# Designing an antibody Fv against an HPr family phosphocarrier protein

Target, an HPr family phosphocarrier protein from Eubacteriales: MIKTQVDLRNHNIIGRERAALIASTASRFQSTLTLERDGIVLNLKSMIGLLSQTIPKDGQIWVVADGVDEKDATEAVMKVLQL

Starting Fv, numbered sequentially along each chain: VH: EVQLVESGGGLIQPGGSLRLSCVVSGFTISSYIMSWIRQAPGKGLEWVSVIHIDGYTEYADSVKGRFTISRDSSQNTLYLQMNSLRAEDTAVYYCARKAGSRLAWGQGTLVTVSS VL: DIQMTQSPSPLSASVGDRVTITCQASQDILIYLNWYQQKPGKAPKLLIHDADKLEAGVPSRFSGSGSGTDFTFTISSLQPEDIATYYCQQDLWVRVTFGGGTKVEIK

Computed backbone of the complex, before any changes:
Amino acid sequence: MIKTQVDLRNHNIIGRERAALIASTASRFQSTLTLERDGIVLNLKSMIGLLSQTIPKDGQIWVVADGVDEKDATEAVMKVLQL
Amino acid sequence: EVQLVESGGGLIQPGGSLRLSCVVSGFTISSYIMSWIRQAPGKGLEWVSVIHIDGYTEYADSVKGRFTISRDSSQNTLYLQMNSLRAEDTAVYYCARKAGSRLAWGQGTLVTVSS
Amino acid sequence: DIQMTQSPSPLSASVGDRVTITCQASQDILIYLNWYQQKPGKAPKLLIHDADKLEAGVPSRFSGSGSGTDFTFTISSLQPEDIATYYCQQDLWVRVTFGGGTKVEIK
């Protein structure tokens, strides 16, 4: 399991195209991939989940990857989250 | 052992409807992003539609409002409902599974829309 | 949508020639570019994924390179069985897009 802090304060809204990029990137990997804040867990492979969430302007946000490809999954998802 | 088999193509008049099926084996359909891709005779490849793992759907502008992608996990089958067909929809339709960086393809089924 | 510009099309070469096909993406697609071979009446066959990774069972005369927006596919020594149409495909965005194809013919 890898847990990596991410700063999303410059990304106020996850629109359809950005959600599709994140979800399709996450879906490349067998690892579970979540975005976590204060006990709230968002599945990074879920379009519906990504479109329904407001990215917080403050607080600590974590990408959590767990599986056989967790290192590659973390690297790929961190790149597209910062786009 | 991964197989994708398309069916349901045929000859139809403009304005008609067809339902394409893609029966898959060797994997669980709901675990992967699934797509329809088409190729008009003598032309290149064009993305048509996708269904995400959670069931969210997307469509090319040329088919939006006329085509519906769906799946049935109990039958391990992907569908494309095509309504209000036009001559420009004439193509071989391929079912594709996105796995990592790869697309796995079916053999295709021909749809011909002609008066 | 990401536009994929593929050249040349068509291409004629002799058996044994080095064949080079280029593909340019309208936006940065990192390394997520695939190359397919398609013969008449058949589905596209994946040859190379992630710009430079050869699929199992694909002859070593096929290779790929590039990243970002500019990608190259090479057949080091063209064989008669390599007559086909070759497509590039971006795979970063879920709305996958394809190059226009390069039909490779023997002179």

All structures and outcomes here were computed from models of the binding interface, not measured.

## VL W93Y

Carrying VL W93Y, the candidate was predicted to attach about as firmly as the starting design, which remained the running best. In CDR-L3, tryptophan lay against target E17 and L21, while the smaller tyrosine reached only L21. This suggested that the E17 contact added little.

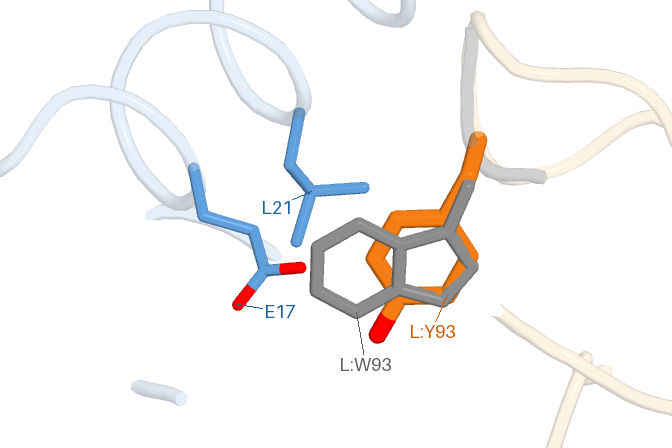
VL W93Y near target E17 and L21, with the old side chain gray, the new one orange and target residues blue. Here and below, any dashes link polar atoms that lie close in one sampled model; the discussion ignores those that don't recur across predictions.

## VH K98R

Taken on its own, VH K98R appeared to favor binding in the model, and it became the running best. The CDR-H3 lysine had merely placed a positive charge near target R28. Arginine shared that drawback, but rested against target S24 and R28 and hydrogen-bonded to the side chain and backbone of S24. Its longer reach probably outweighed the loss of contact between VH I33 and target S24.

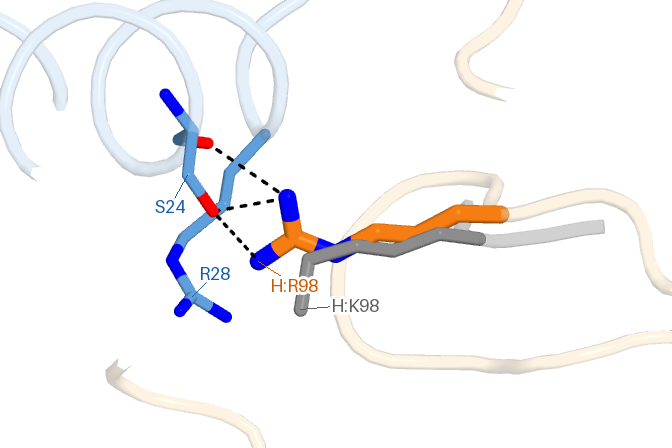
VH K98R near target S24 and R28.

## VH I53L/Y56F/R98Y and VL L92Y

Predicted affinity for VH I53L/Y56F/R98Y with VL L92Y fell far below the running best. The candidate could not be placed reliably on the target. The replacements removed the hydroxyl of VH Y56, a residue that had hydrogen-bonded to target R16, and the arginine bonded to target S24. They also reshaped side chains beside target S27 and L21. No single change could be blamed.

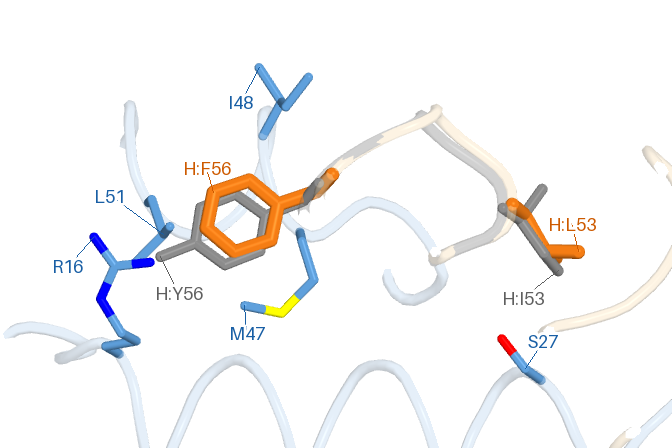
VH Y56F and I53L with target R16, S27, M47, I48 and L51.

## VH E58S

Binding-wise, the VH E58S variant was predicted to be impaired, and it was dropped. This CDR-H2 glutamate only grazed target A20 in the running best, and serine made no lasting contact. VH R98 lost a hydrogen bond to target S24, while VH I33 regained contact there. The glutamate had formed a salt bridge with target R16 in the starting design, so losing its charge may have mattered.

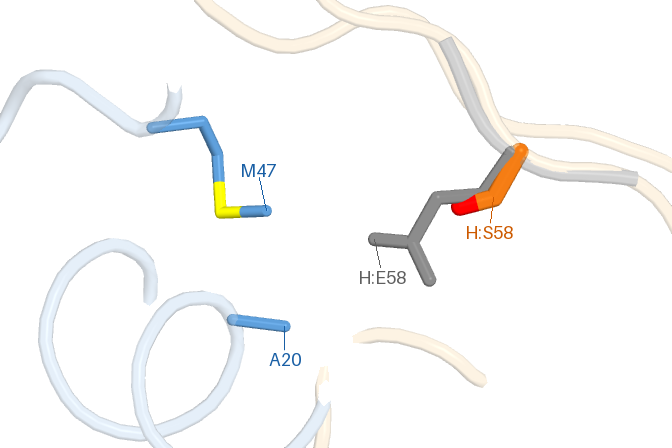
VH E58S near target A20 and M47.

## VH H52F and VL I29V/D52T/V94E

The VH H52F and VL I29V/D52T/V94E mutant looked like an improvement in predicted binding and became the running best. In CDR-H2, histidine had touched only target M47, whereas phenylalanine also covered A20, A23 and S24, a largely nonpolar patch suited to its ring. VL E94 settled against target A20, which valine had only brushed. VL positions 29 and 52 stayed clear of the target.

Nearby, VH G100 gained a backbone hydrogen bond to target R28, while VH R98 and S101 lost hydrogen bonds to the target. The phenylalanine was a plausible contributor, but its effect was not isolated.

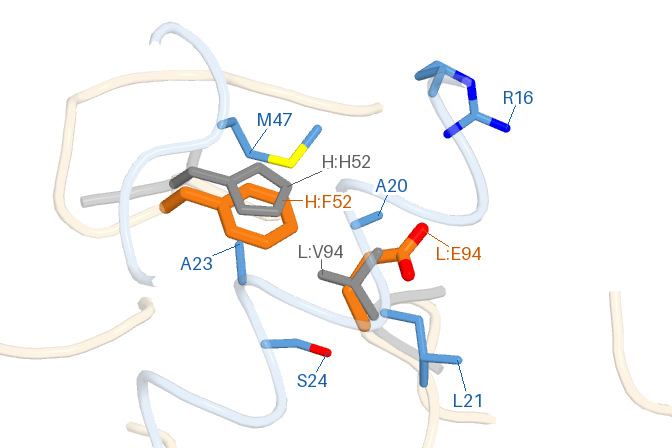
VH H52F and VL V94E with target R16, A20, L21, A23, S24 and M47.

## VH F52L/D54H/G100N and VL Y32W

Carrying VH F52L/D54H/G100N and VL Y32W, the candidate was expected to attach far less firmly than the running best and was set aside. The model gave it no dependable binding position. VH F52 lost its ring, and histidine displaced the aspartate that had hydrogen-bonded to target S46 and the backbone of M47 and I48. VH G100 and VL Y32 had both contacted target R28 and both became larger. Any of these changes could have been responsible.

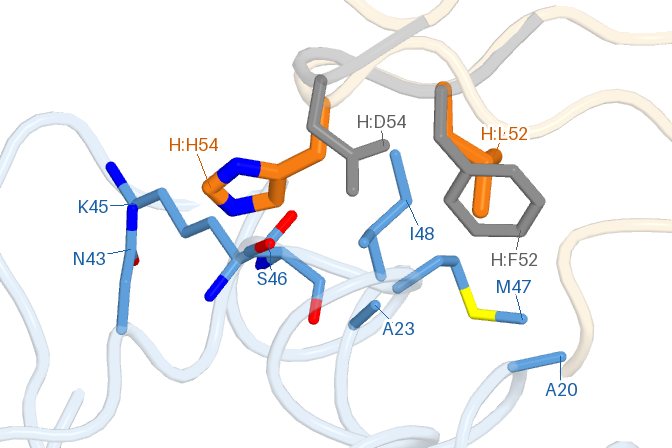
VH D54H and F52L, laid onto the earlier design's pose, with target A20, A23 and K45 to I48.

## VL R95P

By itself, VL R95P appeared to favor binding in the prediction, and it was carried forward. The CDR-L3 arginine had sat close to the like charge of target R16, while proline made no lasting contact. Target R16 now hydrogen-bonded to VH Y56 and leaned against VH E58, although it also neared VH K64. Relief of charge repulsion was the likely benefit.

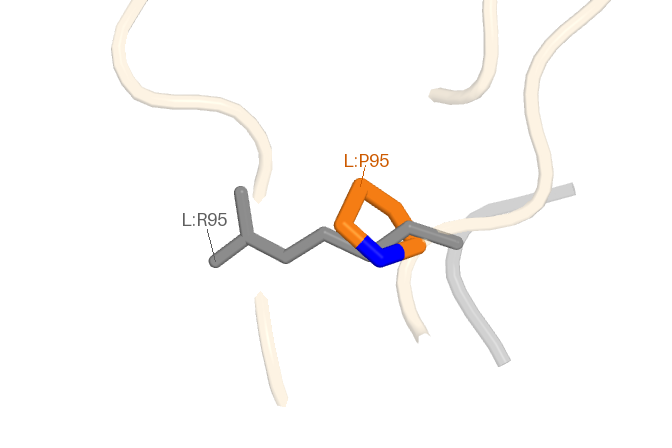
VL R95P, with no target residue close enough to be drawn.

## VH I33E

Computed affinity for VH I33E showed a large decline from the running best, which was kept. The CDR-H1 isoleucine had fitted against target S24 and S27. Glutamate traded that fit for a hydrogen bond to S24. VH R98 also regained a bond to that serine, and VH Y56 lost its bond to target R16. The new bonds probably could not repay the cost of confining a charge where a nonpolar side chain had been.

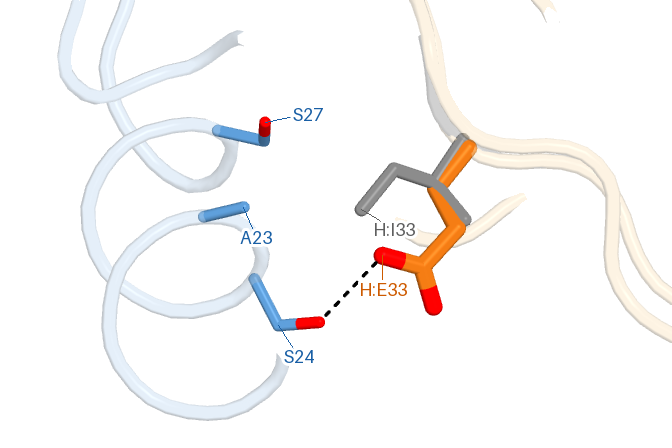
VH I33E near target A23, S24 and S27.

## VL I31K

In predicted binding, the VL I31K variant was improved, and it became the running best. Neither side chain at this CDR-L1 position held contact with the target. Elsewhere, VH R98 no longer sat near the like charge of target R28, and VH G100 lost its backbone-to-backbone bond with that residue. The contacts did not clearly explain the gain.

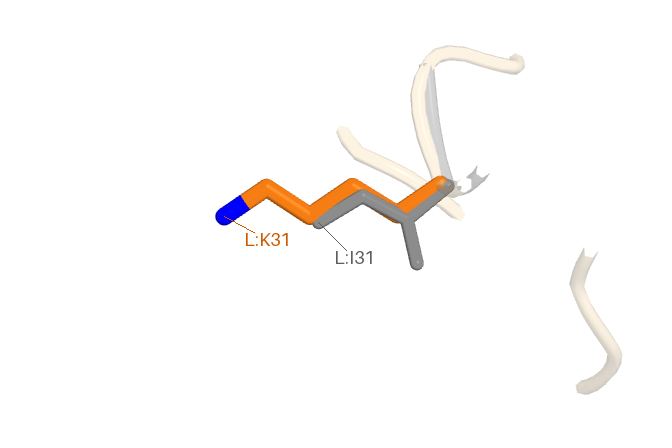
VL I31K, with no target residue close enough to be drawn.

## VL D91S

The VL D91S mutant looked like a large step backward in predicted binding and was not kept. Serine preserved the backbone hydrogen bond from this CDR-L3 position to target R28 but lost the salt bridge. VH R98 also came close to target R28 again. The aspartate's charge therefore seemed important for accommodating the target arginine.

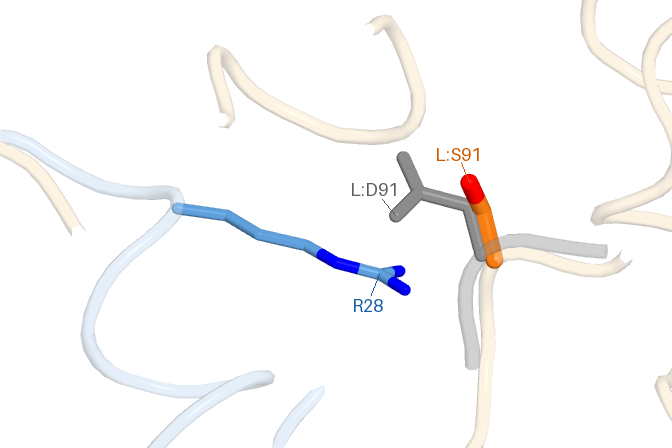
VL D91S beside target R28.

## VH R102K

With VH R102K, the candidate was expected to attach about as firmly as the running best, so arginine stayed. It had rested against target Q30, which lysine only skimmed. This CDR-H3 contact seemed to contribute little, at least when the positive charge was retained.

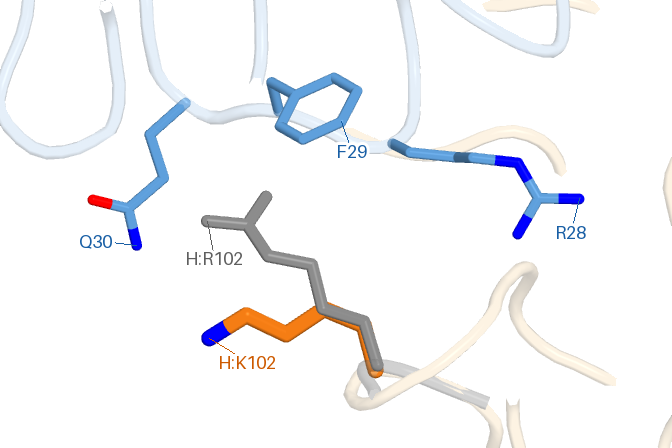
VH R102K near target R28, F29 and Q30.

## VH Y56Q

Taken alone, VH Y56Q appeared to strongly disfavor binding in the model and was discarded. The CDR-H2 tyrosine had covered target M47, I48 and L51. Glutamine hydrogen-bonded to target R16, as did the backbone of VH T57, but it no longer reached L51. VH F52 also lost touch with target A23. Polar bonds were apparently a poor substitute for a ring on this hydrophobic patch.

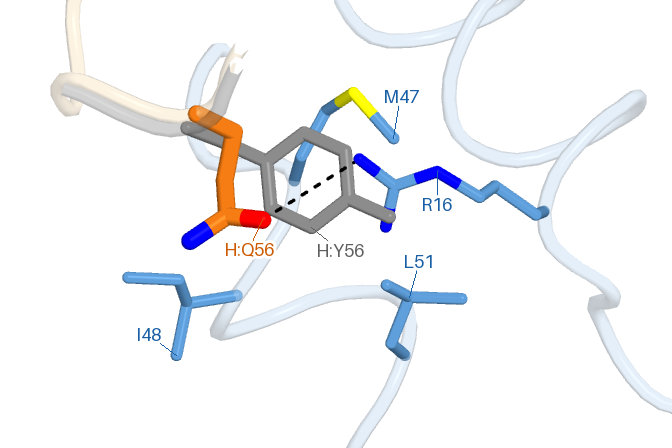
VH Y56Q with target R16, M47, I48 and L51.

## VH F52W

Predicted affinity for VH F52W declined from the running best, and phenylalanine was retained. Both rings met target A20, A23, S24 and M47, so the contacts did not account for the difference. The bulkier indole may have fitted the same space less comfortably.

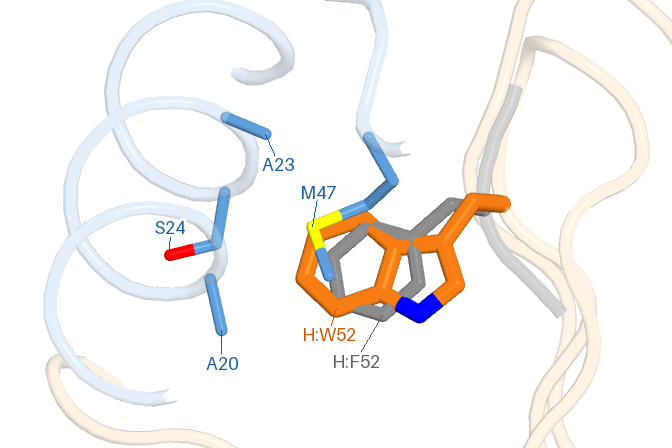
VH F52W with target A20, A23, S24 and M47.

## VH Y56D

As for binding, the VH Y56D variant was predicted to be severely impaired, and the running best stood. Aspartate formed a salt bridge with target R16 and kept contact with M47, but gave up I48 and L51. VH F52 again lost target A23. As with glutamine, engaging the target arginine did not seem to offset the lost hydrophobic coverage.

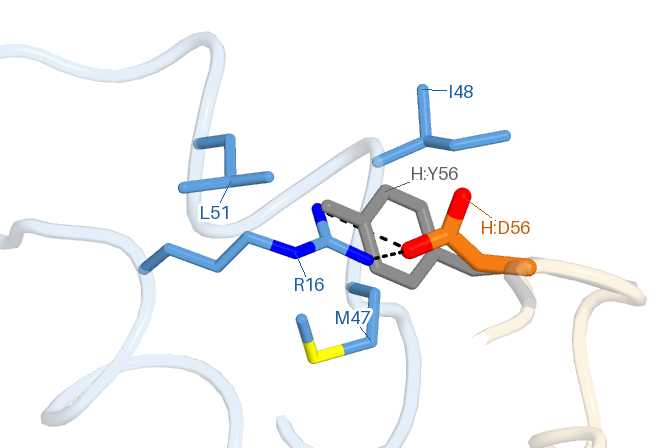
VH Y56D with target R16, M47, I48 and L51.

## VH I33V/I53R and VL L30P/Y32T

The VH I33V/I53R and VL L30P/Y32T mutant looked like a major setback in predicted binding and was not adopted. No trustworthy placement on the target emerged. The replacements shortened VH I33 and added a charge at VH position 53, both beside target S27. In CDR-L1, they removed the leucine touching target K79 and the ring lying against target R28. Their individual effects could not be separated.

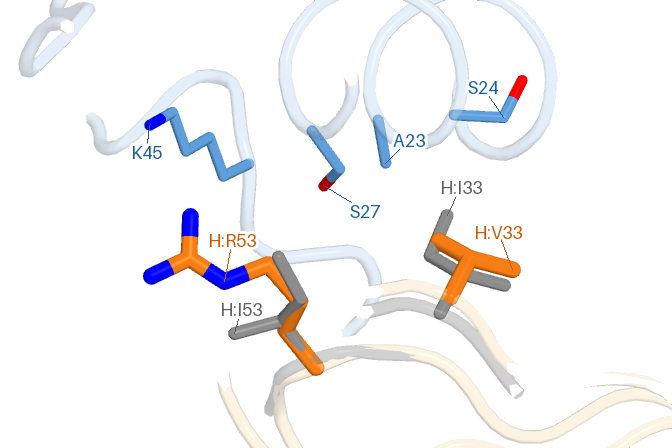
VH I53R and I33V with target A23, S24, S27 and K45.

## The final design

The best design overall carried VH H52F/K98R and VL I29V/I31K/D52T/V94E/R95P. It was predicted to bind far better than the start, with a confidently modelled interface.

Final sequences: VH: EVQLVESGGGLIQPGGSLRLSCVVSGFTISSYIMSWIRQAPGKGLEWVSVIFIDGYTEYADSVKGRFTISRDSSQNTLYLQMNSLRAEDTAVYYCARRAGSRLAWGQGTLVTVSS VL: DIQMTQSPSPLSASVGDRVTITCQASQDVLKYLNWYQQKPGKAPKLLIHDATKLEAGVPSRFSGSGSGTDFTFTISSLQPEDIATYYCQQDLWEPVTFGGGTKVEIK

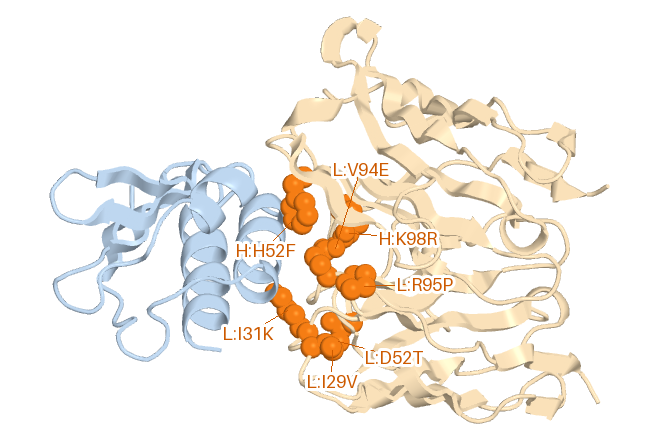
The whole final complex, with the target pale blue, the binder pale orange and side chains that differ from the start as orange spheres.

## What the predictions favored

The predictions favored nonpolar contact with the target's helices: tyrosine at VH 56 over target M47, I48 and L51, phenylalanine rather than tryptophan at VH 52, and isoleucine at VH 33 against target S24 and S27. They also favored acidic partners for the target's arginines, with VL D91 at R28 and VH E58 at R16. VH D54 hydrogen-bonded to target S46, M47 and I48, though it was never tested alone.

Arginine was preferred to lysine at VH 98, although its bonds to target S24 did not persist. Lysine was favored at VL 31 for unclear reasons, while VL 93 and VH 102 tolerated conservative replacements.

The changes to avoid were placing a positive charge at VL 95 near target R16, removing the acids at VL 91 or VH 58, and trading the nonpolar contacts at VH 33 or 56 for hydrogen bonds or a salt bridge.